The target was the large ribosomal subunit protein uL24 from Wolbachia pipientis wMel. Its site combined a lysine-rich loop with neighbouring strands and loops that offered both hydrophobic and charged side chains.

Target sequence: MSAKIKSGDDVIVLTGKDKGKIGKVIKVIARDAKKKVIVSGVNVHKRHTKPKAGSSGGILNKELAIDISNVATLDPKYKTPTRVGFKVIDGRKVRFAKVSGEVID

The starting binder was an antibody Fv: VH: QVQLVQSGAEVKKPGASVKVSCKASGYTFTNYYINWMRQAPGQGLEWMGWIDPKSGETTYADKFQGRVTFTLDTSISTAYMELSRLRSDDTAVYYCARGKYLGGAIVFDYWGQGTLVTVSS VL: DVVMTQSPLSLPVTLGQPASISCRSSQSLVFGDSDPFLHWYLQKPGQSPQLLIYLVSNRASGVPDRFSGSGSGTDFTLKISRVEAEDVGVYYCMQSLKGPLTFGQGTKLEIK

A model of the two together, with the target as the first chain:
């Protein structure tokens, strides 16, 4: 089964408190039937860090996962939200943006 | 404080090329796309495409593909639009604008003052 | 391409009276559960366009609250509750969901 959203993709948040933010996918988390994503700059929460050698610890910001259904891929040509399709080029299954027809991979 | 300042008006003959500059100030140039639009006399606005100042990646509207080239000089925060093989129907005011995502949508929040390009025999 | 159709194309209005401008898109401007990707610009005489309203109903910074937007799907309206002299110019709707990005033909607002 081919994934529609992969690490490194540019995505936009469609719903929730971070609606309208754009970021790169850091990680895709597939634990059950419900996939989640971590997106740079999205769903940022404070985390207390423990003291370590060379650091006193403190409060740092960290991105937490959101439902994958809350994001859409950005079309590489028009940079608007797009659905993702699959097609075969040179014997390889590749992703393409339905808005422009451009290959994403 | 954000400002886009374009080069001055141009008069060209058919078949020539024109290069319009757009100097940005008051913000980090590489954080926002530069869009180009034109407006023929008495007509509406037409989107020509954009350039990403961070990567240099360009997108051209199909109508202009093959005749327009967008370039950059990031050292002076300047974008350029070059249109070749000019025709009389290319007579228009050409605008640069900063593309910004607001609520997930691309909008043009700051525009240059416009550059009149007149193409006449 | 998504065609954006405005009406009226010319709108003479008496100072202090309301004005209403319609914009219709040839395709839905909604993606998933999003607000429609429909925006309004004003081009005052001798000036470049300026952003007024984004995502149907959100006023851009510095835009007076006499400007309001509404609509859904394919039909959108810009309203000015009481027209002032500074509101003279050409109003454009724009869609930014589908490429290429497209504008309406404009509505020229004039004071009678």
């Amino acid at each position: 089964m081919s994934a529609k959203i992969k690490s490194g993709d540019d995505v936009i948040v469609l719903t929730g408190k971070d609606k309208g933010k754009i970021g790169k996918v850091i990680k895709v988390i597939a634990r059950d039937a419900k996939k989640k994503v971590i997106v740079s700059g999205v769903n940022v929460h404070k985390r207390h860090t423990k003291p370590k050698a060379g650091s006193s610890g403190g409060i740092l910001n960290k991105e937490l996962a959101i439902d994958i259904s809350n994001v859409a891929t950005l079309d590489p040509k028009y940079k608007t939200p797009t659905r993702v399709g699959f097609k075969v080029i040179d014997g390889r299954k590749v992703r393409f943006a339905k808005v422009s027809g451009e290959v994403i991979d | 404080q954000v400002q886009l300042v374009q080069s001055g008006a141009e008069v060209k003959k058919p078949g020539a090329s024109v290069k319009v500059s757009c100097k940005a100030s008051g913000y980090t140039f590489t954080n926002y796309y530069i869009n180009w639009m034109r407006q023929a006399p008495g007509q509406g606005l037409e989107w020509m495409g954009w350039i990403d100042p961070k990567s240099g990646e360009t997108t051209y509207a199909d109508k202009f593909q093959g005749r327009v080239t967008f370039t950059l000089d990031t050292s002076i925060s300047t974008a350029y639009m070059e249109l070749s093989r000019l025709r009389s129907d290319d007579t228009a005011v050409y605008y640069c604008a900063r593309g910004k995502y607001l609520g997930g949508a691309i909008v043009f929040d700051y525009w240059g003052q416009g550059t009149l390009v007149t193409v006449s025999s | 391409d998504v065609v954006m159709t405005q009406s009226p194309l010319s709108l003479p209005v008496t100072l202090g009276q309301p004005a209403s401008i319609s914009c219709r898109s040839s395709q839905s401007l909604v993606f998933g559960d999003s607000d429609p990707f429909l925006h309004w610009y004003l081009q005052k005489p001798g000036q470049s366009p300026q952003l007024l309203i984004y995502l149907v109903s959100n006023r851009a910074s510095g835009v007076p609250d006499r400007f309001s937007g509404s609509g859904s799907g394919t039909d959108f309206t810009l309203k000015i509750s009481r027209v002032e002299a500074e509101d003279v110019g050409v109003y454009y709707c724009m869609q930014s969901l589908k490429g290429p990005l497209t504008f309406g033909q404009g509505t020229k607002l004039e004071i009678k």

Positions are numbered sequentially along each chain, not by an antibody scheme. All structures and binding effects described here are computational estimates that experiments would have to confirm.

In the starting model, the heavy chain gripped the lysine-rich loop. Heavy-chain Y33, W50, Y101 and I106 surrounded target K79, heavy-chain W47 lay against target Y78, and heavy-chain E57 and D62 formed salt bridges with target K79 and K77, respectively. Light-chain F31 covered target L14, A72 and P81 to R83, while light-chain D35 paired with target K19. Each mutant was made from and compared with the parent, meaning the best design up to that point.

Heavy-chain Y to M at position 101 ranked about level with the parent and was not kept. In CDR-H3, the tyrosine had rested against target I22 and K79 and hydrogen-bonded to the K79 backbone. Methionine is flexible and hydrophobic but lacks the ring and hydroxyl. The mutant could not be placed reliably on the target, so its contacts could not explain the tie.

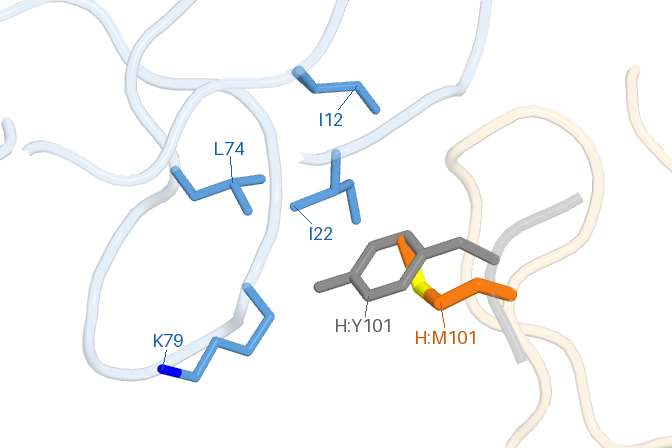
Heavy-chain Y to M at position 101, with the old side chain in gray, the new one in orange, and target I12, I22, L74 and K79 in blue. Here and below, any dashes link polar atoms that lie close in one sampled model; the text counts only contacts that most of the models share.

Light-chain D to N at position 33, together with L to F at position 97, was slightly superior by the score and became the parent. In CDR-L1, D33 had made no steady contact, whereas N33 grazed target T15. In CDR-L3, the backbone hydrogen bond from L97 to target T80 gave way to faint contact between F97 and target T80 and P81. Nearby, light-chain K98 settled against target V99, and light-chain P100 against target Y78. This added packing may account for the small gain, though neither mutation was tested alone.

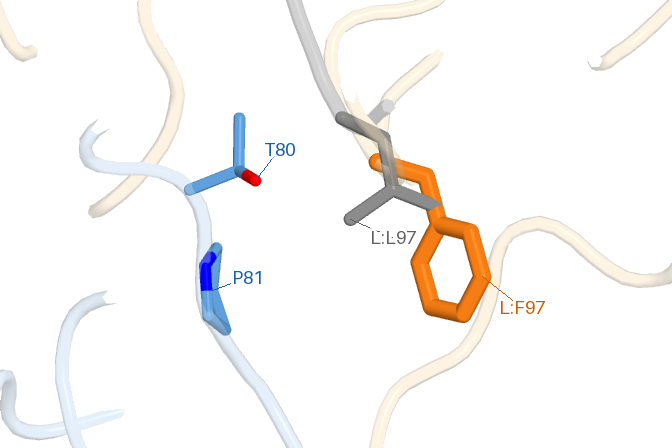
Light-chain L to F at position 97, beside target T80 and P81.

A mutant combining heavy-chain Y to I at position 33 with light-chain N to S at position 33 and D to K at position 35 ranked far worse and was discarded. In the parent, heavy-chain Y33 had leaned on target K79, light-chain N33 had brushed target T15, and light-chain D35 had formed a salt bridge with target K19. The mutant gave no dependable pose. Putting a lysine opposite K19 plausibly turned attraction into repulsion, but losing the aromatic ring beside K79 could also have mattered.

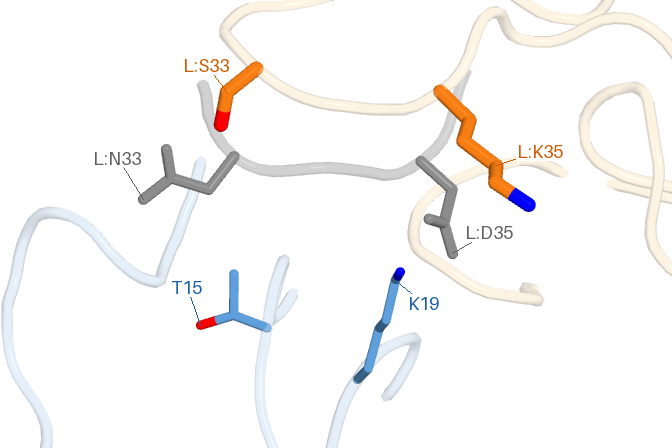
Light-chain D to K at position 35 and N to S at position 33, with target T15 and K19.

Heavy-chain Y to I at position 101 was far inferior by the score, and the parent stood. Here the tyrosine had contacted target I12 and I22 and hydrogen-bonded to the backbone of target K79. With isoleucine, the placement of the binder was uncertain. Methionine had also removed the ring and hydroxyl without a penalty, albeit in an earlier parent, so the shorter, beta-branched shape of isoleucine may have been the difficulty.

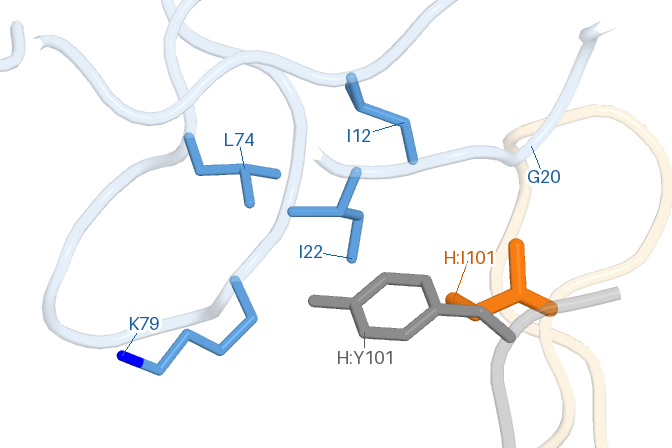
Heavy-chain Y to I at position 101, among target I12, G20, I22, L74 and K79.

Pairing heavy-chain Y to K at position 101 with light-chain P to W at position 100 gave a mutant that ranked far worse and was dropped. No trustworthy pose emerged. Lysine would have brought a charge to the hydrophobic target residues I12 and I22, near the positive K79. Tryptophan replaced a compact, rigid proline that had sat against target Y78. Either mutation could have disturbed the fit.

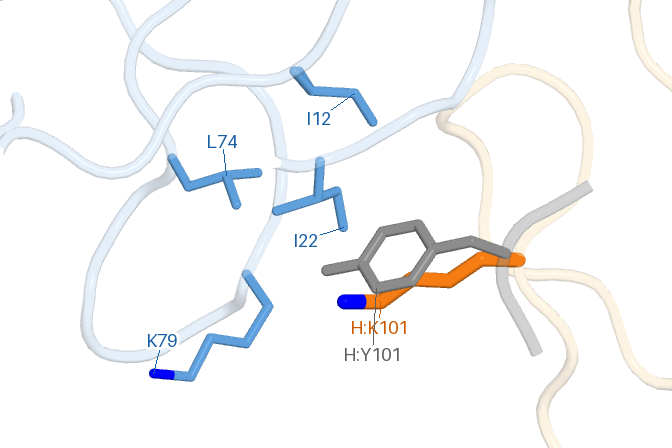
Heavy-chain Y to K at position 101, with target I12, I22, L74 and K79.

With heavy-chain G to W at position 103, the design was far inferior by the score, so glycine stayed. This CDR-H3 residue had only skimmed target K19 and G20, and the mutant could not be positioned with confidence. The large, rigid indole may have found no room between the loop and the target.

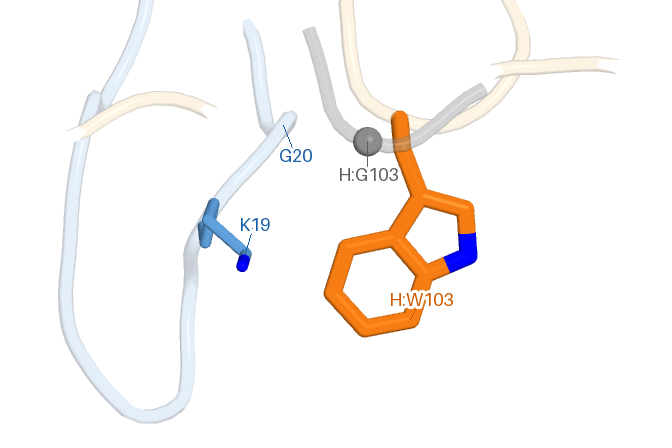
Heavy-chain G to W at position 103, near target K19 and G20.

Heavy-chain G to Q at position 103 left the ranking essentially unchanged and was not adopted. Glutamine made the same marginal contact with target K19 and G20, while light-chain S34 gained contact with target L14. The position evidently tolerated a flexible side chain, which suggested that tryptophan's bulk had mattered more than the loss of glycine.

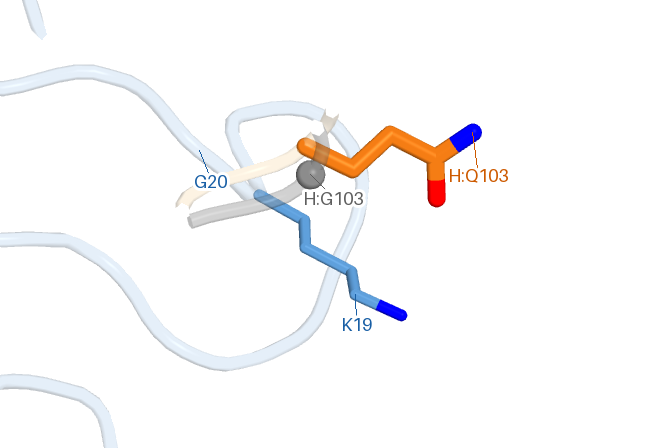
Heavy-chain G to Q at position 103, near target K19 and G20.

The heavy-chain mutations L to R at position 102, G to L at position 104 and V to A at position 107 together ranked far better, and all were carried forward. L102 had lacked a steady contact, whereas R102 formed a salt bridge with target D10, despite lying near the like charge of target K24. G104 had grazed target I12 and G20, whereas L104 packed against target K79. Position 107 had no consistent contact before or after.

The pose also shifted. Heavy-chain I106 moved from target K79 to I12, light-chain F37 and S34 gained packing against target I12 and L14, respectively, and heavy-chain Y101 lost its hydrogen bond to the K79 backbone. The new charge pair and fuller cover of the hydrophobic surface were plausible contributors, but the gain could not be assigned to any one mutation.

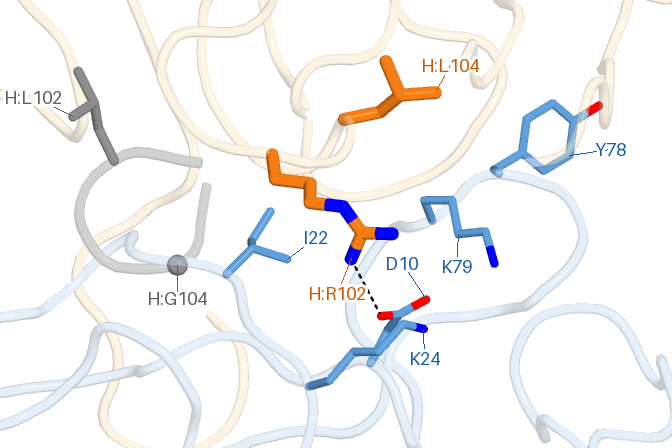
Heavy-chain G to L at position 104 and L to R at position 102, with the old binder laid onto the new pose beside target D10, I22, K24, Y78 and K79.

Heavy-chain T to A at position 59, with light-chain F to I at position 31 and S to M at position 96, was about equal by the score, leaving the parent in place. In CDR-H2, A59 kept contact with target Y78 but lost threonine's packing and hydrogen bond to target K77. Light-chain I31 held most of the phenylalanine's patch but missed target L14, and light-chain M96, like serine, scarcely met target T80 and P81. Some packing was lost elsewhere, but new heavy-chain hydrogen bonds to target Y78 and I22 may have compensated.

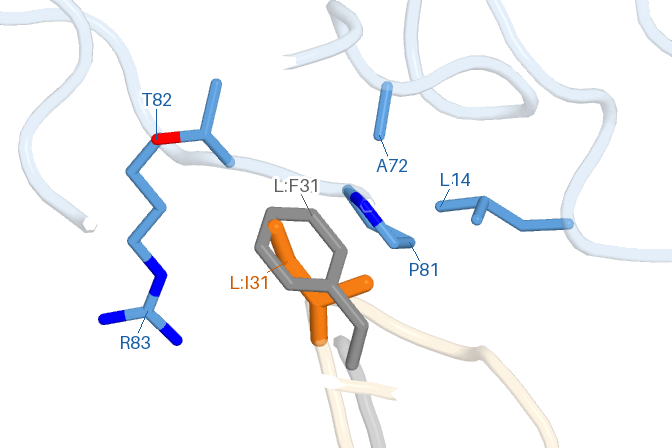
Light-chain F to I at position 31, against target L14, A72, P81, T82 and R83.

Heavy-chain W to Y at position 50, with light-chain F to W at position 31 and F to H at position 97, ranked far worse and was rejected. Heavy-chain Y50 still lay along target K77 to K79 and added a hydrogen bond to the K77 backbone. Light-chain W31 lost target L14 but kept the rest of that patch, and light-chain H97 remained at the fringe of target T80 and P81. These modest differences did not explain so large a drop.

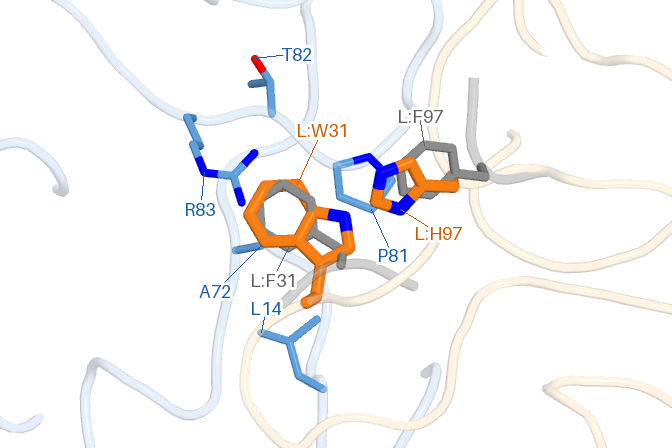
Light-chain F to W at position 31 and F to H at position 97, with target L14, A72 and P81 to R83.

The mutant carrying heavy-chain Y to Q at position 33 and W to I at position 50 was inferior by the score and was set aside. Q33, in CDR-H1, still contacted target K79, but I50 hardly reached the stretch from target K77 to K79 that tryptophan had covered. A new salt bridge from heavy-chain D52 to target K79 and new CDR-H3 backbone hydrogen bonds did not rescue it. Broad aromatic faces suit the long carbon chains of lysines, so their removal was a plausible cause.

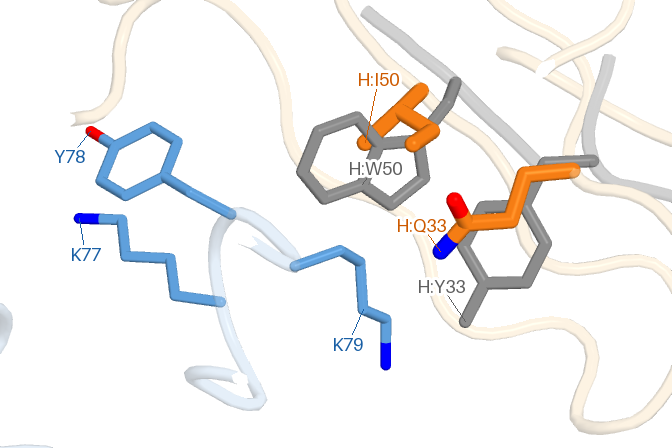
Heavy-chain W to I at position 50 and Y to Q at position 33, beside target K77, Y78 and K79.

Heavy-chain G to R at position 99 ranked better, making this mutant the parent. Glycine, at the base of CDR-H3, had made no steady contact, while arginine hydrogen-bonded to the backbone of target K79. Heavy-chain R102 also gained packing against target G23 and K24, and the backbones of heavy-chain G103 and target I22 formed a hydrogen bond. Heavy-chain T59 and I106 gave up some contacts. Arginine's reach and hydrogen-bond donors probably helped directly, and the mutation may also have seated the loop more favorably.

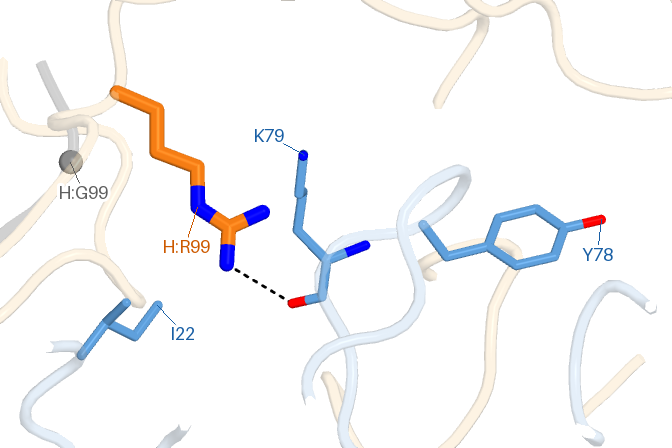
Heavy-chain G to R at position 99, with target I22, Y78 and K79.

Heavy-chain Y to V at position 101, combined with L to A at position 104, was inferior by the score and was not retained. V101 only brushed target I22, as tyrosine did in this parent. L104 had pressed against target G20, whereas A104 merely skimmed G20 and K21. Heavy-chain D62 lost its salt bridge to target K77, although CDR-H2 gained contacts there. Reduced packing at 104 or another beta-branched residue at 101 could have been responsible.

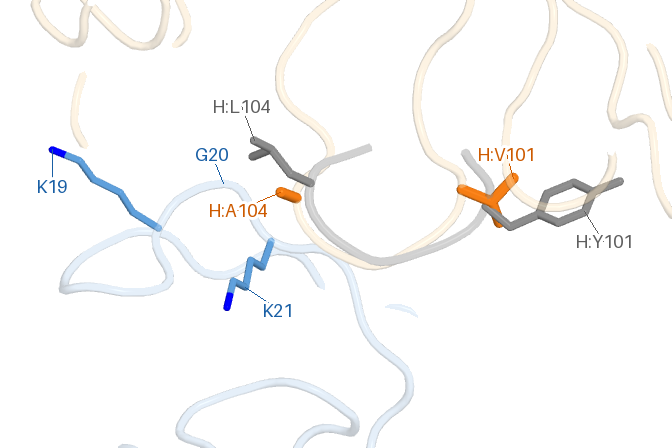
Heavy-chain L to A at position 104 and Y to V at position 101, with target K19, G20 and K21.

After heavy-chain R to S at position 102 and light-chain P to M at position 100, the ranking hardly moved, and the parent was retained. Serine lost the salt bridge to target D10 and only grazed target I22 and G23, while methionine made less contact with target Y78 than proline had. Heavy-chain W47, D62 and R99 lost contacts with the lysine-rich loop as W50 and T59 gained them. Those gains, or relief of repulsion from target K24, may have balanced the losses.

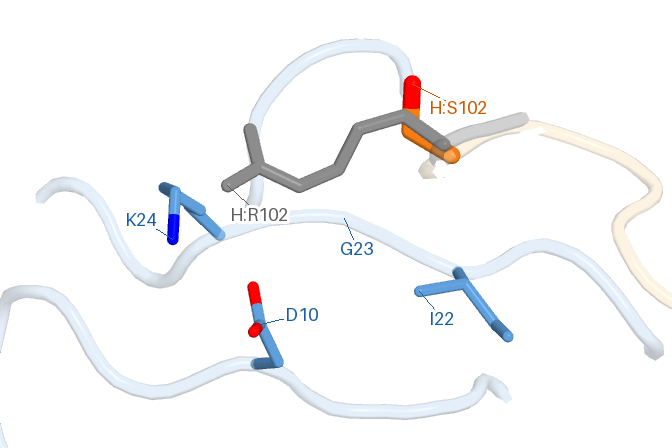
Heavy-chain R to S at position 102, with target D10, I22, G23 and K24.

The best design overall carried light-chain N33 and F97 with heavy-chain R99, R102, L104 and A107. It ranked far better than the start, and its interface was predicted with moderate confidence.

Final sequence: VH: QVQLVQSGAEVKKPGASVKVSCKASGYTFTNYYINWMRQAPGQGLEWMGWIDPKSGETTYADKFQGRVTFTLDTSISTAYMELSRLRSDDTAVYYCARRKYRGLAIAFDYWGQGTLVTVSS VL: DVVMTQSPLSLPVTLGQPASISCRSSQSLVFGNSDPFLHWYLQKPGQSPQLLIYLVSNRASGVPDRFSGSGSGTDFTLKISRVEAEDVGVYYCMQSFKGPLTFGQGTKLEIK

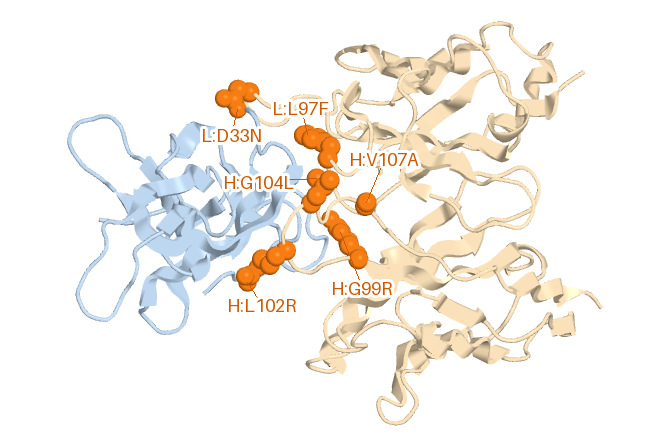
The whole final complex, with the target in pale blue, the binder in pale orange, and side chains that differ from the start as orange spheres.

The predictions favored a binder that held target K77 to K79 with aromatic side chains at heavy-chain 33, 47 and 50, an acid at heavy-chain 62 and a compact proline at light-chain 100. Arginine at heavy-chain 99, reaching the target K79 backbone, was the only gain traced to a single mutation. On the light chain, the best model kept a hydrophobic residue at 31 over target A72 and P81 to R83, asparagine at 33 near target T15 and N70, and an acid at 35 opposite target K19.

Along target G20 to K24, the predictions favored heavy-chain R102 and L104, introduced together with A107, although the salt bridge to target D10 appeared dispensable. They disfavored isoleucine at heavy-chain 101 and tryptophan at heavy-chain 103. Less certainly, because the mutations came in groups, they argued against reversing the charge at light-chain 35, removing the rings at heavy-chain 33 and 50, shrinking heavy-chain 101 and 104, or assuming that one aromatic side chain could stand in for another.